User: A tryptophan sits among the aromatic side chains lining this site on a DUF4440 domain-containing protein from Actinomycetes. What does a nanobody need to fit there?

Target: MDTETGTRTHAADLEAIRAVVATVERSQQRKDPDAFLALFRPDAVWTTAHGKVLIGLDAISAFTRTVLPAADWSGQVTYEVAHVLFIRPDVAAVKIRQRYLAPDEESEGAPLYVMSRDDDGRWLLTAGQNTEVVES

Starting nanobody: QLQLVESGGGLVQPGGSLRLSCEASGFTVSRGFNYWYRQAPGKQRELVAFIGRSGRTEYADSVKGRFTISRDNAKNTVYLQMNSLRPEDTAIYYCVTNLLEGLFLSGYWGKGTPVTVSS

Predicted starting complex, target first:
């Protein structure tokens, strides 16, 4: 009962978190840096799959505006929320299954997003760390 | 820092061959989706060849049977073998990599290597 009750008290926040992740997905599919960057706290931190450290929204913006429009692909990139761990009522660790799906190719990432809810009730990207899934 | 450096371009006669090399640093080439693009003066860029993470390849119709993309993981290098070259293959050739990074698919481009096919 406690487990189900705890899950139910987070239902609205889970929906909001999934909506943010859906916006991340759409912004990549449309190559829309502005929609993507609007999801971040100004003091957010990020590390890419290949170890590039980006501190603050200015650094994240400069990187995104360079590399997102430069991507050329024939497939889809999708983001699925695999798990949400509430650290506090307004702070969550969000595990993502990120997939690149092309006609003849597929690959997977497993990023961790830390998200926080602001005073207006918006969930924002606060920290991110990517991990590439490799074959075992 | 992630970089792609092309080499192997030059002047060659019609019917000749060239091998372009693209040396990567900052990532392992087999973890990316690797492409060769070309751009002739006054023309739009066009995809020439692709090699995926699984090793699957695709080619533009204009180069099928003449060009071969490959990679050597030990040298962290992607190659384009160009045979039976024609004047219309004259262009700047770019090595391109797409990487799946925790937020999105990122694109990285080399500075290009010129190829001229003429007598």

Advisor: That is target W46. The binder's CDR3 loop lays L103 against it, while CDR1 and CDR2 meet an acidic patch around target E105 and E132. Numbering runs sequentially along each chain, with no antibody scheme. Every structure and binding outcome here is computed, not measured.

User: The first mutant combines S54H and G102Q. Binder S54 hydrogen-bonds to target E105, and the G102 backbone to target Y113 and N130. Any binding benefit?

Advisor: None. The pair is a predicted liability, and no reliable pose emerges. Glutamine may crowd a spot where glycine brings the backbone close to the target, but either swap could be responsible.

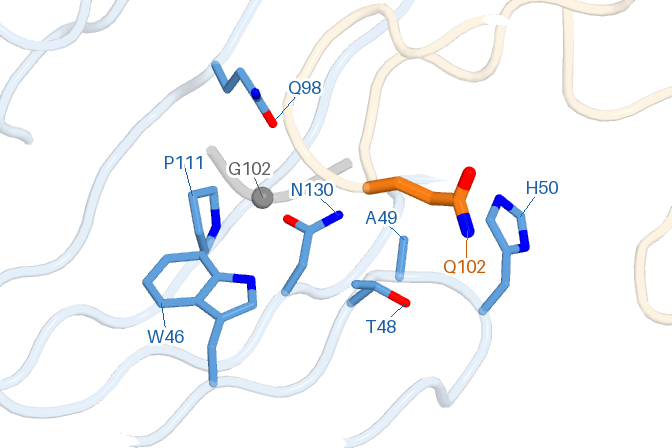
G102Q laid onto the earlier pose near target W46, H50 and N130, with the old residue gray, the new one orange and the target blue. In every panel, a dashed line is a polar contact in that particular model; the text goes by what most predictions agree on, which may be fewer bonds.

User: Binder E58, in CDR2, sits near the like charge of target D104. Is E58L likely to hurt the interaction?

Advisor: No, predicted binding stays about the same, so the swap isn't kept. Leucine only grazes target P103 and D104, and binder L105 picks up target A71. The repulsion it removes probably costs little.

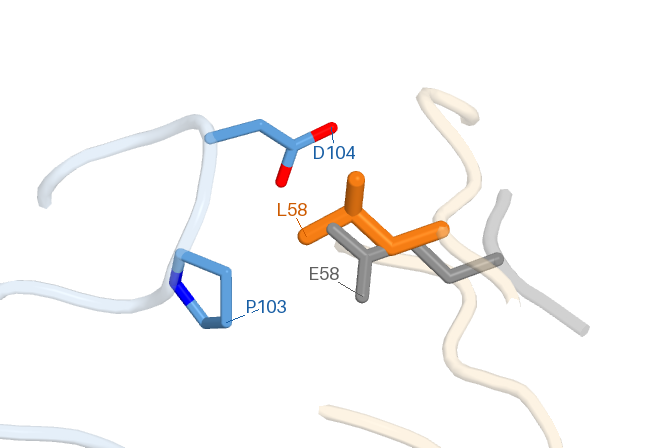
E58L beside target P103 and D104.

User: In CDR3, L99 rests against target H50. Is L99F favourable or unfavourable?

Advisor: Neither; it looks neutral in the prediction and isn't carried forward. Phenylalanine meets the same histidine, and binder L105 again gains target A71. The ring seems to offer nothing beyond leucine's packing.

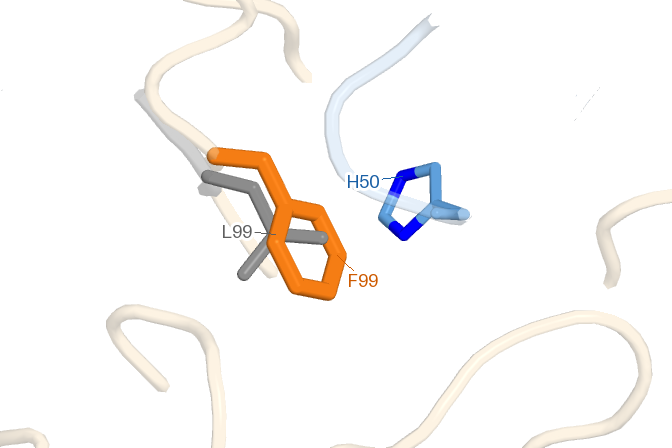
L99F beside target H50.

User: CDR1's F33 lies against target Y100 and E105, and binder G102 has those backbone bonds. Before I order F33W with G102V, does the pair hurt binding?

Advisor: Yes, predicted binding suffers, and the pose becomes uncertain. Both mutants that replace G102 fare worse, which suggests a need for glycine's small size or flexibility, though each carries another swap.

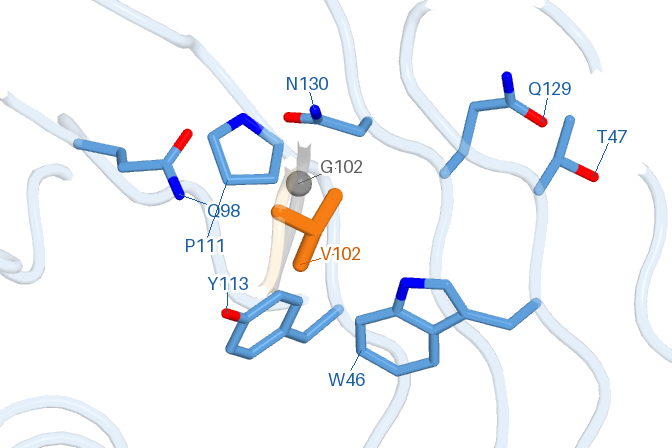
G102V among target W46, Y113 and N130.

User: CDR2's T57 has no lasting target contact. Binder F104 nestles among target Q28, F36, F63, T64, V67 and L68, its backbone bonded to target Y79. Would T57R with F104P be a stronger or weaker candidate?

Advisor: Weaker, by prediction, with no dependable placement. Proline removes a large hydrophobic side chain and constrains the backbone, making it the likelier culprit, although the arginine isn't tested alone.

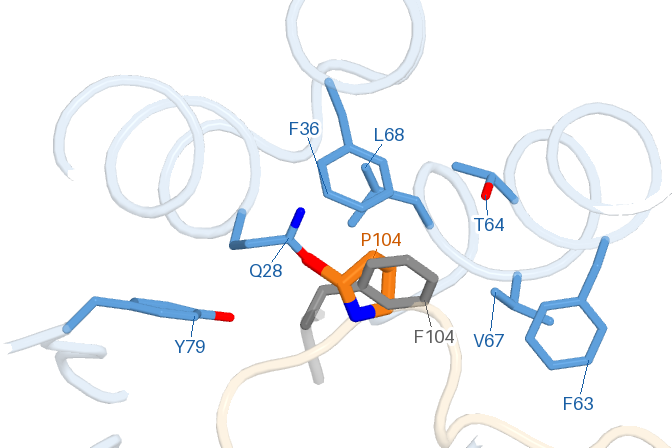
F104P among target F36, F63, V67 and Y79.

User: Binder L105 touches target W73, V77 and Y100, and its backbone bonds to target Q28. Explain what L105P does.

Advisor: It impairs predicted binding and leaves the complex poorly defined. Proline lacks both an amide hydrogen and leucine's reach, so it plausibly distorts the loop while giving up hydrophobic packing.

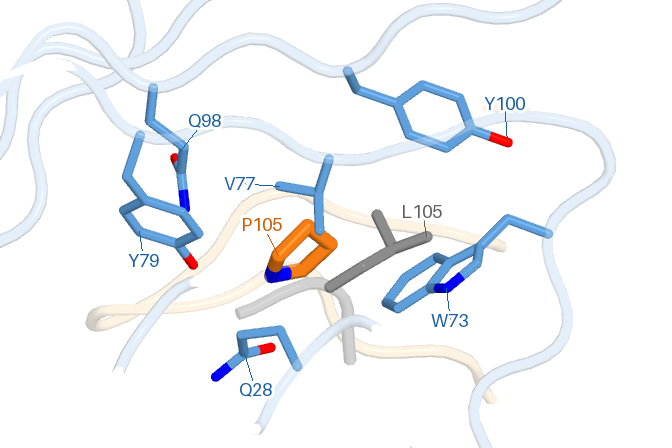
L105P near target Q28, W73, V77 and Y100.

User: CDR2's R53 makes a salt bridge with target E132 and hydrogen bonds with target E105 and S107. CDR3's E101 leans on target H50. Any benefit from R53Y with E101T?

Advisor: None; it is computed to be a setback, without a trustworthy pose. Losing a positive charge beside an acidic patch is a reasonable explanation, but the threonine may contribute.

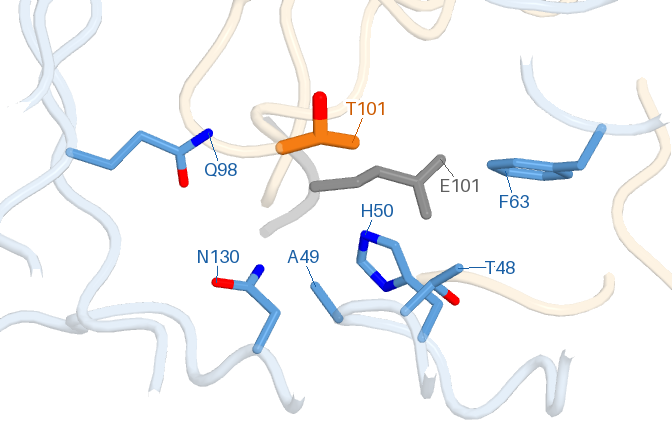
E101T laid onto the earlier pose near target A49, H50 and F63.

User: Binder L100 contacts target Q98 and E108, while binder F33 covers target Y100 and E105. Is F33K with L100N likely to hurt?

Advisor: Yes, it is expected to, and the binder finds no convincing position. Both swaps trade hydrophobic side chains for polar ones, probably sacrificing packing. Their effects can't be separated.

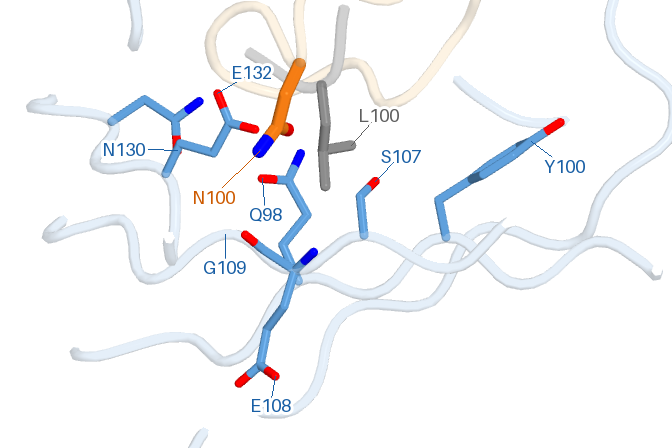
L100N near target Q98, Y100, E108 and N130.

User: CDR3's S106 sits against target V67. Is S106F favourable or unfavourable?

Advisor: Unfavourable, the prediction says, so the starting design remains the baseline. There are no reliable new contacts to read, but a phenyl ring may be too bulky beside that target helix.

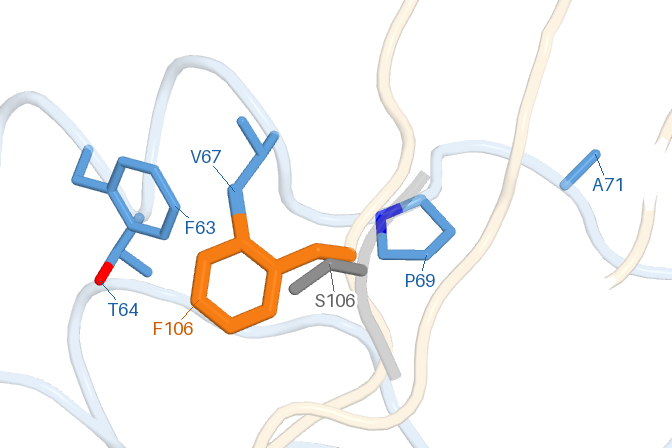
S106F near target F63, T64 and V67.

User: Binder F104 occupies the pocket around target F36 and F63, and binder G107 bonds backbone to backbone with target V67. Before F104L with G107Q goes on the order sheet, does it hurt binding?

Advisor: No, it is predicted to help greatly, and this mutant becomes the baseline. L104 keeps target Q28, F36 and T64, gives up F63, V67 and L68, and reaches W46. Its backbone bonds to target Q98 as well as Y79. Q107 retains the V67 bond, lies against target P69 and bonds to the backbone of target A70.

Elsewhere, the backbones of binder E101 and L103 gain bonds to target W46 and Q28, respectively. Binder N98 switches from target D72 to Y100, and binder W109 loses its bond to target A70. Leucine may let the loop seat better while glutamine secures its flank, but neither earns the credit alone.

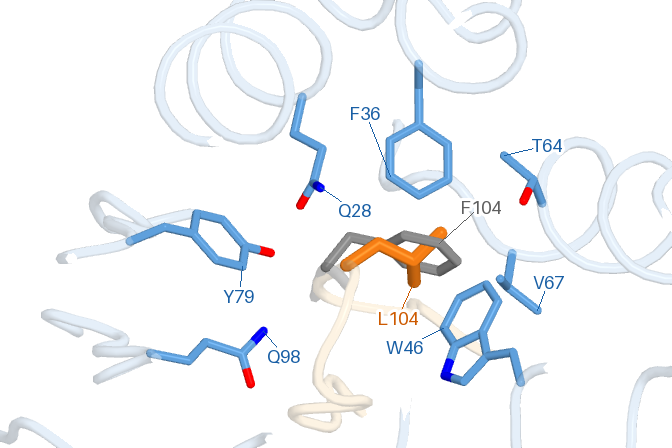
F104L among target Q28, F36, W46, Y79 and Q98.

User: In this baseline, CDR2's F50 touches target A102. Binder E101 hydrogen-bonds with target W46 and A49 and rests on target F63. Would F50W with E101I be stronger or weaker?

Advisor: Far weaker, as modelled, with no credible pose. Isoleucine cannot make side-chain hydrogen bonds, and its branching may disturb the loop. The larger tryptophan could also crowd the interface.

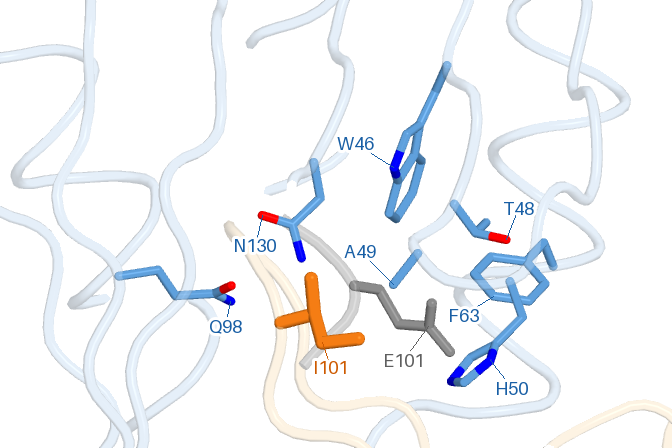
E101I laid onto the earlier pose near target W46, A49 and F63.

User: Binder N98, in CDR3, bonds to target Y100. Binder L105 now touches target P69, V77 and Y100, still bonding to target Q28. Explain what N98Q with L105V does.

Advisor: It leaves predicted binding essentially unchanged, so the baseline stands. Glutamine keeps the bond to target Y100. Valine loses target P69 but holds the rest, and binder Q107 loses its bond to target A70. These conservative swaps may each matter little, or may offset one another.

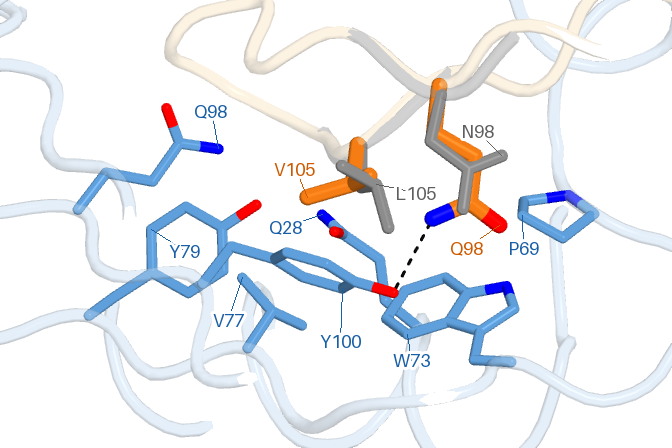
L105V and N98Q near target P69, W73, V77 and Y100.

User: Any benefit from L105V alone, shortening that same leucine against target P69, V77 and Y100?

Advisor: No predicted benefit, no harm, and leucine stays. Valine keeps target V77 and the backbone bond to target Q28, losing the other contacts. Set beside the proline result, this suggests backbone geometry matters more here than side-chain reach.

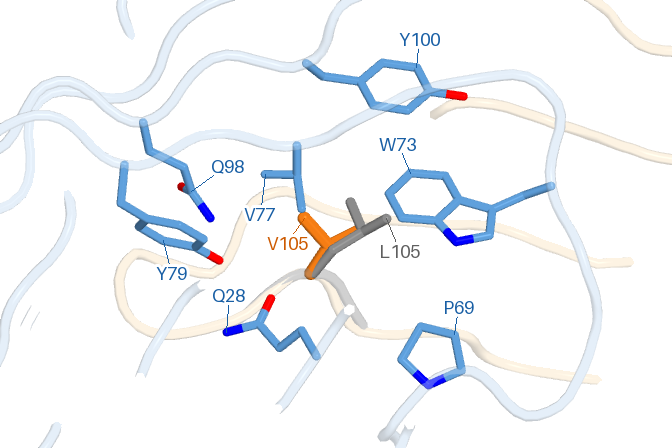
L105V near target Q28, V77 and Y100.

User: And is N98Q alone likely to hurt, given the asparagine's bond to target Y100?

Advisor: No, it should actually improve predicted binding, and it joins the baseline. The glutamine packs against target W73 instead of bonding to Y100. Binder R53 loses its packing with target S107, and binder S54 its backbone bond to target E105. The longer side chain may help by reaching W73. That contact is absent alongside V105, so the gain seems to depend on keeping binder L105.

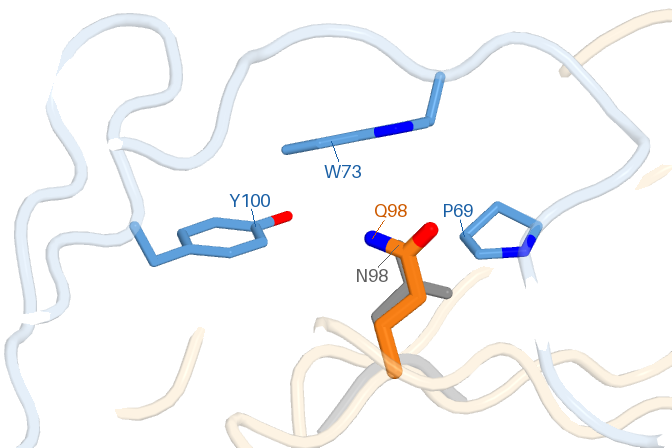
N98Q near target P69, W73 and Y100.

User: Binder S54 still hydrogen-bonds to target E105. Is S54Y favourable or unfavourable?

Advisor: Neither; it is modelled as neutral, and serine stays. Tyrosine gives up that bond and rests against target E135, apparently an even trade.

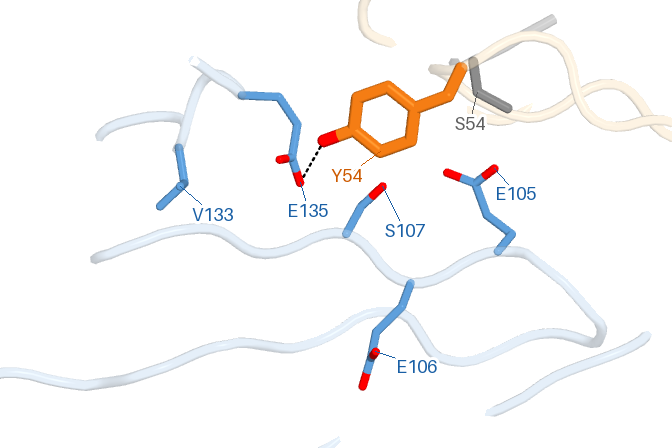
S54Y near target E105 and E135.

User: Which design comes out best overall?

Advisor: The one carrying N98Q, F104L and G107Q. It is predicted to bind far better than the start, with moderate confidence in its interface.

Final nanobody: QLQLVESGGGLVQPGGSLRLSCEASGFTVSRGFNYWYRQAPGKQRELVAFIGRSGRTEYADSVKGRFTISRDNAKNTVYLQMNSLRPEDTAIYYCVTQLLEGLLLSQYWGKGTPVTVSS

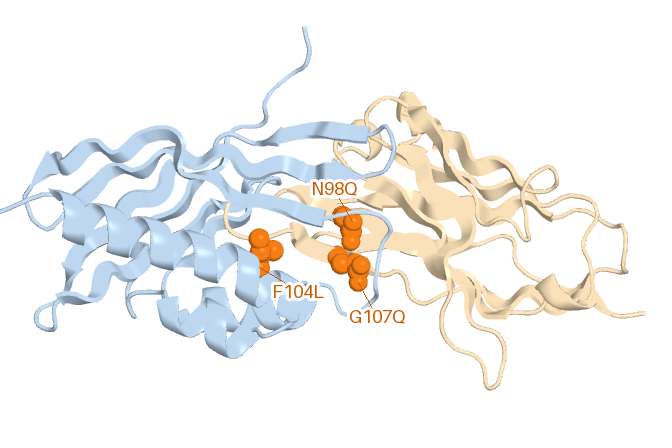
The whole final complex, target pale blue and binder pale orange, with side chains that differ from the start as orange spheres.

User: So what does this target want from a binder?

Advisor: The predictions favour a CDR3 with a hydrophobic tip and a backbone free to hydrogen-bond. Binder L103 and L104 fill the aromatic pocket around target F36 and W46, while binder L105 covers target W73, V77 and Y100. The backbone from binder 100 to 105 bonds with target Q28, W46, Y79, Q98, Y113 and N130.

On the flanks, they favour glutamine at binder 98, against target W73, and glutamine at binder 107, along target P69 to A71, the latter tested only together with leucine at 104. Outside CDR3, binder F33 covers target Y100, and binder R53 pairs its positive charge with target E132. The swaps S54Y, E58L and L99F bring no predicted gain.

The predictions argue against proline at binder 105 and a bulky ring at 106. With less certainty, because the swaps come in pairs, they also discourage proline at 104, enlarging G102 or F50, making F33 or L100 polar, and replacing the charged R53 or E101.